# Mutating a minibinder against a universal stress protein

Target, a universal stress protein from Lactobacillales: MQHYQKILIAVDGSDQAEKAFKKAANVALRNKATLYIAHIIDMRAFQSVTSFDDEMADRATAVAKNTLTDYENYAKKLGVEDIQTVIEYGAPKTLIAKQLPTQYGIDLVMMGATGLNAVERLLIGSVSEYVIRHAPCDVLVVRTDLDNTTPSA

Starting binder, 75 residues: QKSFSDKIANRILKSLAYEMMDFFEEEGNKKEYKEVEDLLENKSSKEEMYNTFKRFVEEYPELKEFEEILKNIEQ

The predicted pose of the binder on its target:
Amino acid sequence: MQHYQKILIAVDGSDQAEKAFKKAANVALRNKATLYIAHIIDMRAFQSVTSFDDEMADRATAVAKNTLTDYENYAKKLGVEDIQTVIEYGAPKTLIAKQLPTQYGIDLVMMGATGLNAVERLLIGSVSEYVIRHAPCDVLVVRTDLDNTTPSA
Amino acid sequence: QKSFSDKIANRILKSLAYEMMDFFEEEGNKKEYKEVEDLLENKSSKEEMYNTFKRFVEEYPELKEFEEILKNIEQ
């Protein structure tokens, strides 16, 4: 198995992201890797706002920091020694697949699949599909819709 | 008012650069891809990036979705 040094996990508050995050924390622990926990503020949220300035950006950043604190604390409690939290603005697909991996030297991107009909078929969201196709490093897609009983040992 | 501060504008422009590069790579537009890549590598000014992307949005219909976010930068 390849040893990873820098693992990126993007979180958006969904149950699938949270489940993928927990697996990413364990992978980081086993590899003694740096875990980069990213929250992306989608720039499309700014298109419908009549005014968006530094004060509103600071408030959005503060909310994102509070959200990331819970994830960071979980990873610390698990024993992950190197944790970096990242807040960025922009388009999620190219941020996760290209910008952040290039900026931090990421060698594994982890993400959950988006499942709407989890019992029958795994649905892969457009961001996940783009990341799988375009990331410059390994991508691990965490199945979060069906399988808490997979015989992993 | 519909303007971003310089700090937010620069973050958005950096993200738009990656979106533009993705589009030009898919289309096989190697010259335009390199032009955007050079903007990032040279750490070009907000105004230089904005003017380049405004031109691309006007020239390429597929990039018109970025027109509104660019207007919020130009204030």

The site centers on the target's Ile87–Tyr89 strand, the Gly90–Ala91 loop and the helix carrying Thr94, Lys98 and Gln99. The binder lays its first helix along this stretch, while its N-terminal loop reaches target Phe52 and its fourth helix meets target Met43. All mutations are in the binder, and the starting design is the first running best. Structures and binding effects alike are computed, not measured, and may be mistaken.

## Lys14Thr/Glu19Gln

Binder Lys14 rests on target Gln99, while Glu19 contacts target Ala91 and hydrogen-bonds to Thr94. Swapped into the running best, Lys14Thr/Glu19Gln greatly impairs predicted binding. Thr14 hardly reaches the target, Gln19 lacks the hydrogen bond, and binder Ser15 loses its hold on the target loop. Either mutation could be responsible.

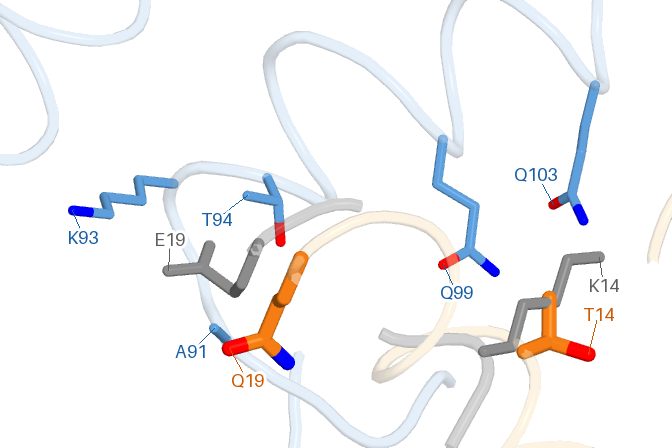
Glu19Gln and Lys14Thr, old side chains gray and new ones orange, with target Ala91, Thr94 and Gln99 in blue. Here and below, any dashes link polar atoms that lie close in one sampled model; the text counts only contacts that most of the models share.

## Glu19Gln

This variant changes only Glu19, the partner of target Thr94. There is reason to expect that Glu19Gln makes binding much weaker. No reliable pose emerges. The two side chains are similar in size, so the carboxylate's charge or hydrogen bonding probably matters in this background.

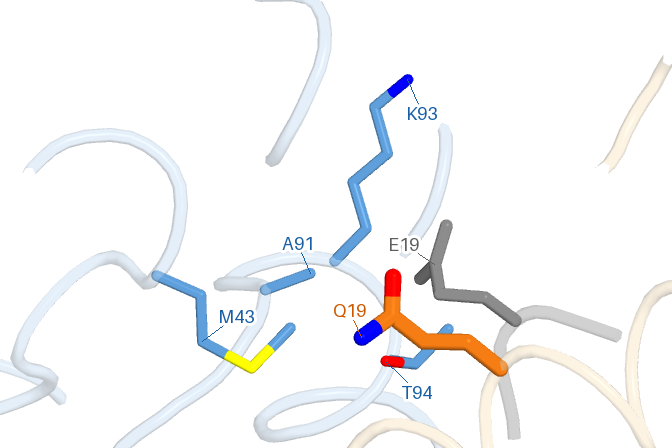
Glu19Gln beside target Ala91, Lys93 and Thr94.

## Ile12Tyr/Tyr18Ser

Binder Ile12 grazes target Met43 and Tyr89, and Tyr18 lies against target Lys98 and Gln99. Predicted affinity after Ile12Tyr/Tyr18Ser is sharply reduced. The binder's placement becomes uncertain. Crowding at position 12 and loss of the ring at 18 are both plausible causes.

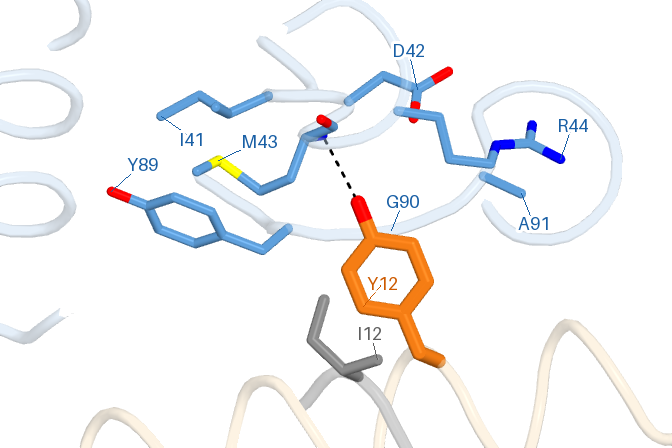
Ile12Tyr near target Met43, Tyr89 and Gly90.

## Ile8Thr/Glu19Met

Binder Ile8 sits against target Ala57 and Tyr89, and Glu19 bonds to target Thr94. In the model, Ile8Thr/Glu19Met seems strongly unfavorable to binding. The new contacts cannot be read with confidence, but reduced hydrophobic bulk and a missing carboxylate may each contribute.

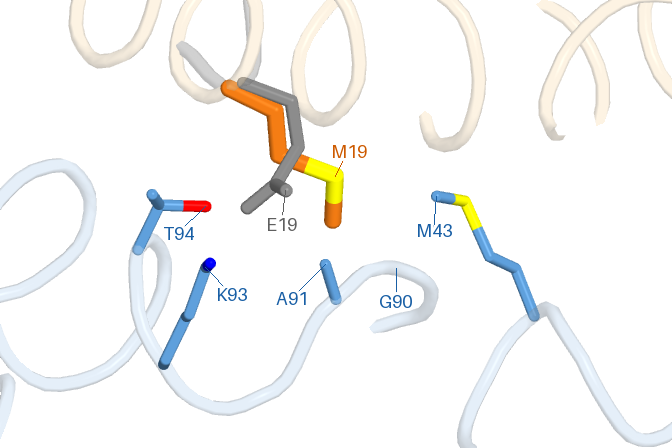
Glu19Met, laid onto the earlier design's pose, near target Ala91, Lys93 and Thr94.

## Arg11Gly/Tyr18Phe

Binder Arg11 engages the target strand through the Ile87 backbone, a salt bridge to Glu88 and contact with Tyr89. Tyr18 covers target Lys98 and Gln99. Introducing Arg11Gly/Tyr18Phe severely impairs modelled binding. Phe18 keeps the ring's contacts, whereas Gly11 only brushes target Tyr89. Losing the strand contacts is a likely cost, though the missing hydroxyl may also count.

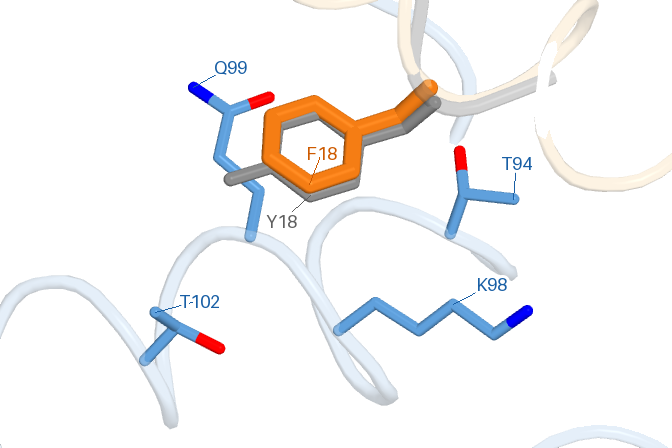
Tyr18Phe beside target Lys98, Gln99 and Thr102.

## Ser5Thr/Tyr18Ser

Binder Ser5 lightly contacts target Asp54, and Tyr18 leans on target Lys98 and Gln99. Ser5Thr/Tyr18Ser is expected to make binding far weaker. The model finds no dependable pose. Both variants with Ser18 fare badly, which suggests that the ring matters, although neither isolates it.

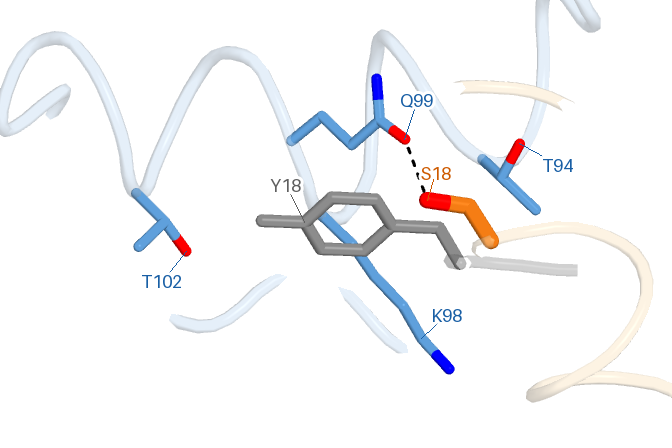
Tyr18Ser beside target Lys98 and Gln99.

## Gln1Arg/Phe4Val

In the binder's N-terminal loop, Gln1 skims target Ser51 and Phe4 rests on target Phe52. Computed affinity after Gln1Arg/Phe4Val is essentially unchanged, and the variant is not kept. Arg1 finds no stable partner, and Val4 just reaches target Asp54. The aromatic contact appears dispensable in this design.

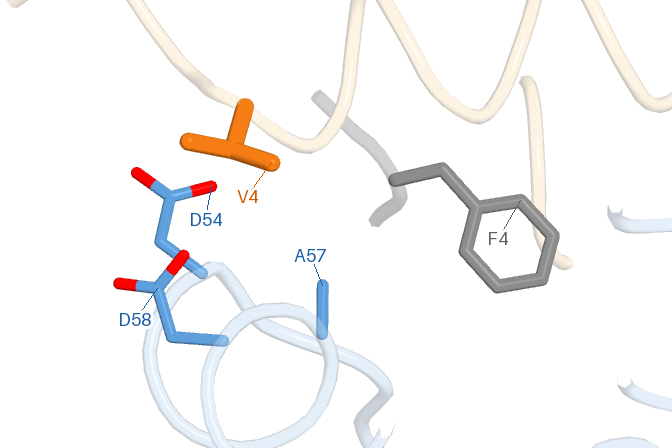
Phe4Val, with the old binder laid onto the new pose, near target Asp54, Ala57 and Asp58.

## Ser5Phe/Glu19Gln

Binder Ser5 lies at the edge of target Asp54, and Glu19 bonds to target Thr94. Placed in the running best, Ser5Phe/Glu19Gln seems highly unfavorable to predicted binding. The pose is again unresolved. Glu19Gln does this by itself, so little can be inferred about Phe5.

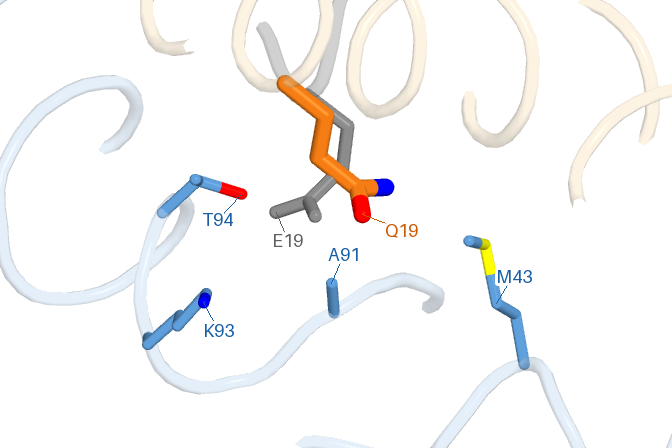
Glu19Gln near target Met43, Ala91 and Thr94.

## Ser15Asn

Binder Ser15 sits on target Gly90 and hydrogen-bonds to the Ala91 backbone. Swapped in alone, Ser15Asn greatly impairs computed binding. Asn15 retains those contacts and adds hydrogen bonds to target Thr94 and Gln99, while binder Leu16 leaves target Met43. The helix may shift, but the contacts do not readily explain so large a loss.

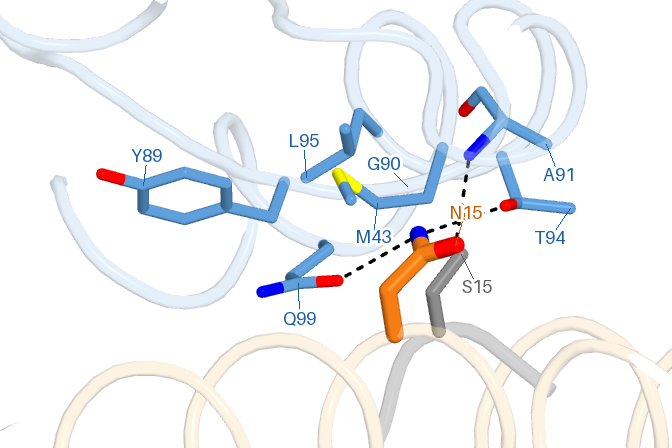
Ser15Asn among target Gly90, Ala91, Thr94 and Gln99.

## Ser15Leu

The same serine, tucked against target Gly90 and Ala91, now becomes leucine. There is reason to expect much weaker binding with Ser15Leu. No convincing pose results. Leucine's side chain cannot hydrogen-bond and probably fits poorly against exposed backbone.

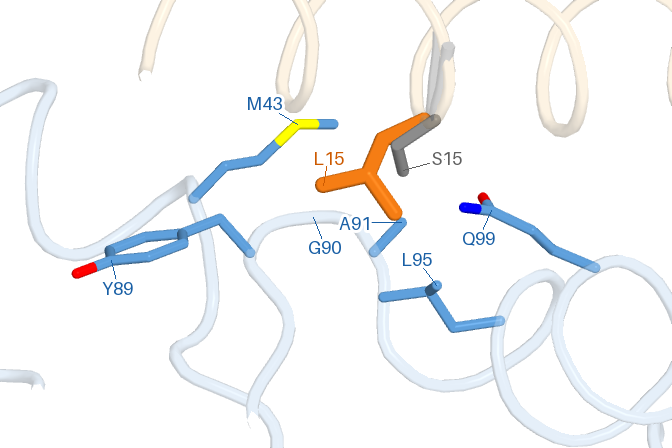
Ser15Leu, laid onto the earlier design's pose, near target Gly90, Ala91 and Leu95.

## Arg11Lys

Binder Arg11 spans target Ile87, Glu88 and Tyr89. Predicted affinity after Arg11Lys is improved, and this variant becomes the running best. Lys11 keeps the salt bridge to target Glu88 and the contact with Tyr89, but gives up the backbone hydrogen bond. A positive charge on an aliphatic stem apparently suffices, though the contacts do not show why lysine does better.

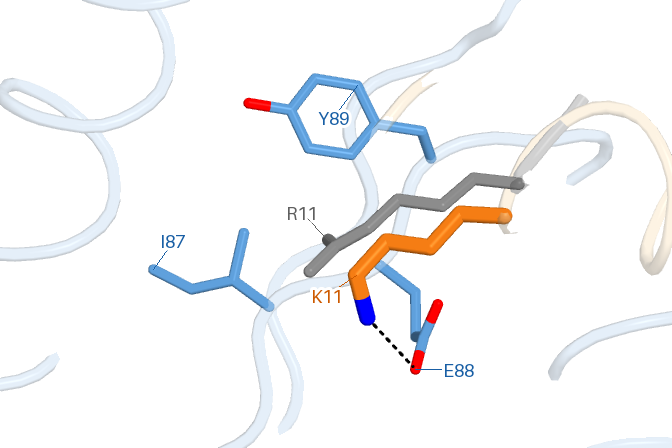
Arg11Lys beside target Ile87, Glu88 and Tyr89.

## Ser15Asn/Glu19Gln

Binder Ser15 and Glu19, a helical turn apart, bond to target Ala91 and Thr94 respectively. Placed in the Lys11 design, Ser15Asn/Glu19Gln seems favorable to predicted binding, and both mutations are carried forward.

Asn15 contacts target Gly90 and Leu95 and hydrogen-bonds to Thr94, Gln99 and the Ala91 backbone. Gln19 stays against target Ala91 and Thr94. Elsewhere, binder Phe4 gains target Asp53, Asp54 and Ala57, while binder Ser5 and Phe66 let go of target Asp54 and Met43.

Each mutation alone is very costly in the starting design. Perhaps Asn15 takes over bonding to target Thr94 and is better accommodated beside a neutral Gln19. Lys11 is also new since those variants, so it may share in the reversal.

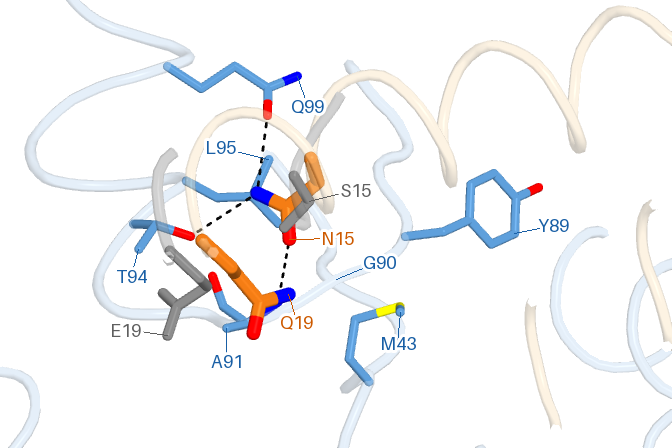
Ser15Asn and Glu19Gln with target Ala91, Thr94, Leu95 and Gln99.

## Ile8Leu/Tyr18Phe

Binder Ile8 bridges target Ala57 and Tyr89, and Tyr18 lies on target Lys98 and Gln99. Swapped into the running best, Ile8Leu/Tyr18Phe strongly impairs modelled binding. Phe18 keeps its partners, but Leu8 loses target Ala57, and binder Phe4 and Ile12 also shed contacts. Isoleucine's shape may organize this cluster, although the two mutations are not separated.

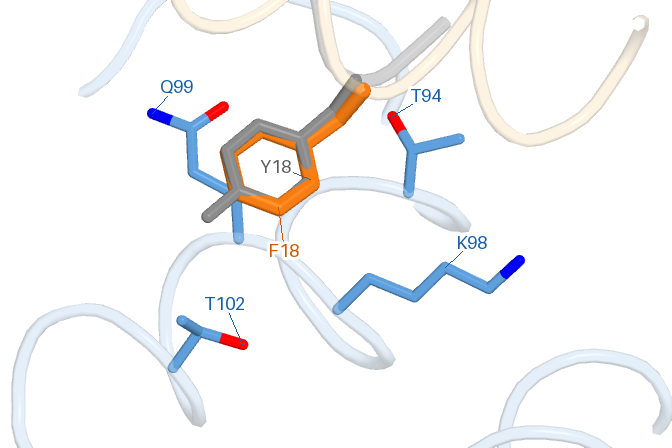
Tyr18Phe near target Thr94, Lys98 and Gln99.

## Ser3Pro/Glu26Lys

Binder Ser3 grazes target Asp54, and Glu26 has no lasting contact with the target. Ser3Pro/Glu26Lys is expected to make binding stronger, and both mutations join the running best.

Pro3 itself still makes little contact, but the backbones of binder Lys2 and Ser5 now hydrogen-bond to target Asp54. Lys26 sits near the like-charged target Lys93, and binder Asp22 loses its salt bridge to target Lys98. Proline may steady the loop enough to outweigh these apparent costs, but neither mutation is tested alone.

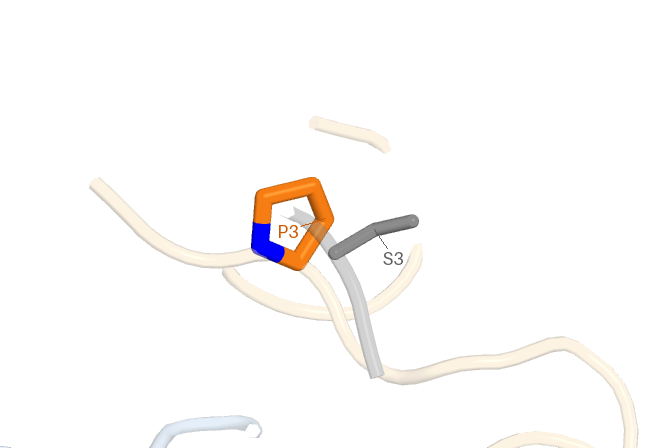
Ser3Pro, with no target residue close enough to be drawn.

## Asn15Ala

Binder Asn15 hydrogen-bonds to target Ala91, Thr94 and Gln99. Computed affinity after Asn15Ala is greatly reduced. Ala15 makes only glancing contacts, and binder Lys2 and Phe4 loosen from target Asp54, although binder Asp22 regains its salt bridge. The amide's hydrogen bonds probably anchor the helix in this design.

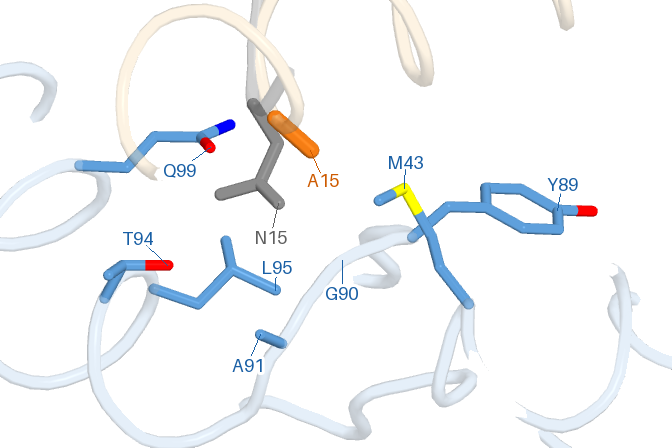
Asn15Ala among target Gly90, Ala91, Thr94 and Gln99.

## Lys2Met/Lys11Ser

Binder Lys2 lies against target Asp54 and bonds to it backbone to backbone, while Lys11 pairs with target Glu88. In the model, Lys2Met/Lys11Ser seems unfavorable to binding. Met2 keeps only the backbone bond. Ser11 hydrogen-bonds to target Glu88 and still meets Tyr89, which binder Ile12 leaves. Removing positive charges beside acidic target residues is a plausible cause.

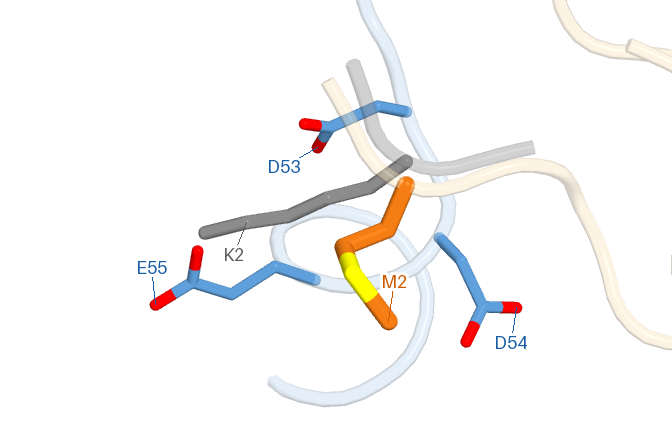
Lys2Met beside target Asp53, Asp54 and Glu55.

## Ile8Gly

Binder Ile8 nestles against target Ala57 and Tyr89. Introduced into the running best, Ile8Gly severely impairs predicted binding. The binder can no longer be placed reliably. Glycine likely leaves a hydrophobic gap and may also destabilize the helix.

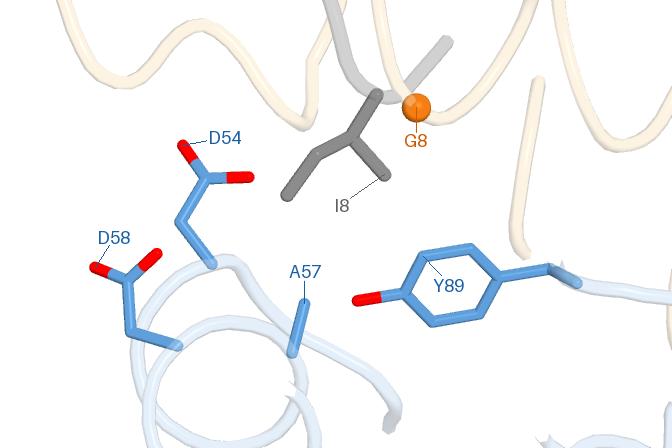
Ile8Gly near target Ala57 and Tyr89.

## Tyr18Phe/Lys26Leu

Binder Tyr18 rests on target Lys98 and Gln99, and Lys26 is close to target Lys93. There is reason to expect that Tyr18Phe/Lys26Leu makes binding weaker. Phe18 holds the same partners, Leu26 has no consistent contact, and binder Asp22 again pairs with target Lys98. These seemingly benign changes leave the loss unexplained.

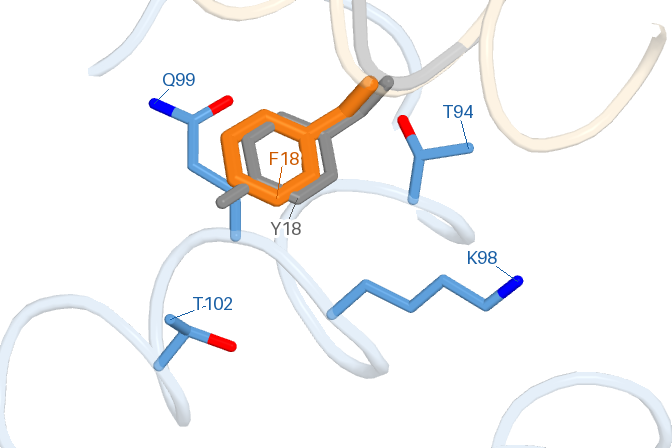
Tyr18Phe with target Lys98, Gln99 and Thr102.

## Lys2Ser/Tyr18Phe

Binder Lys2 holds target Asp54, and Tyr18 covers target Lys98 and Gln99. Predicted affinity after Lys2Ser/Tyr18Phe is much reduced. Phe18 keeps its contacts, but Ser2 loses the backbone bond, and binder Phe4 and Ile12 slip from target Asp53 and Tyr89. Gains at binder Asp22 and Ile69 do not compensate. A looser loop, the missing tyrosine hydroxyl or both may be responsible.

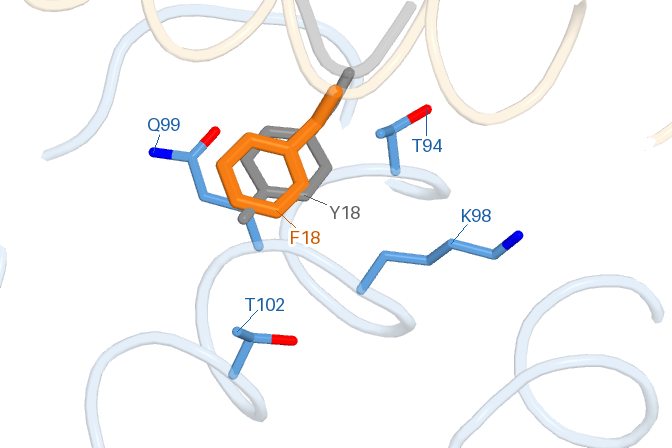
Tyr18Phe alongside target Thr94, Lys98 and Gln99.

## The final design

The overall best carries Ser3Pro/Arg11Lys/Ser15Asn/Glu19Gln/Glu26Lys. It has a confidently modelled interface and is predicted to bind far better than the starting design.

Final binder: QKPFSDKIANKILKNLAYQMMDFFEKEGNKKEYKEVEDLLENKSSKEEMYNTFKRFVEEYPELKEFEEILKNIEQ

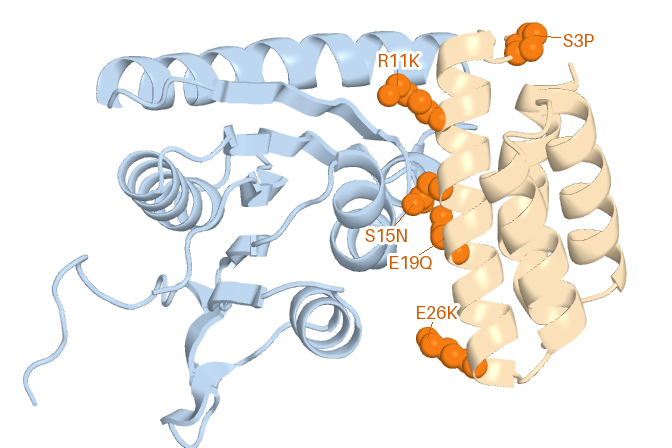
The final complex, target pale blue and binder pale orange, with side chains that differ from the start as orange spheres.

## What this target wants from a binder

The predictions favor a first helix that runs from hydrophobic contacts to polar ones. Binder Ile8 and Ile12 cover target Ala57, Tyr89 and Met43, and position 11 does best with lysine facing target Glu88. At the center, the favored arrangement is binder Asn15 with Gln19, in the presence of Lys11, reaching target Ala91, Thr94 and Gln99. Tyrosine is the safest choice at 18, over target Lys98 and Gln99: every variant replacing it fares worse, though each carries another mutation.

At the edges, the favored design has binder Lys2 and Pro3 in a loop whose backbone bonds to target Asp54, together with Lys26, whose own contribution is unclear. Binder Asp22 meets target Tyr130, and binder Glu68, Ile69 and Asn72 meet target Met43 and Ser51–Asp53, but these positions are untested.

The predictions argue against glycine at 8, leucine or alanine at 15, and introducing either Asn15 or Gln19 alone into the starting design. Less directly, they disfavor other replacements for Ile8 and the loss of positive charge at 2 or 11.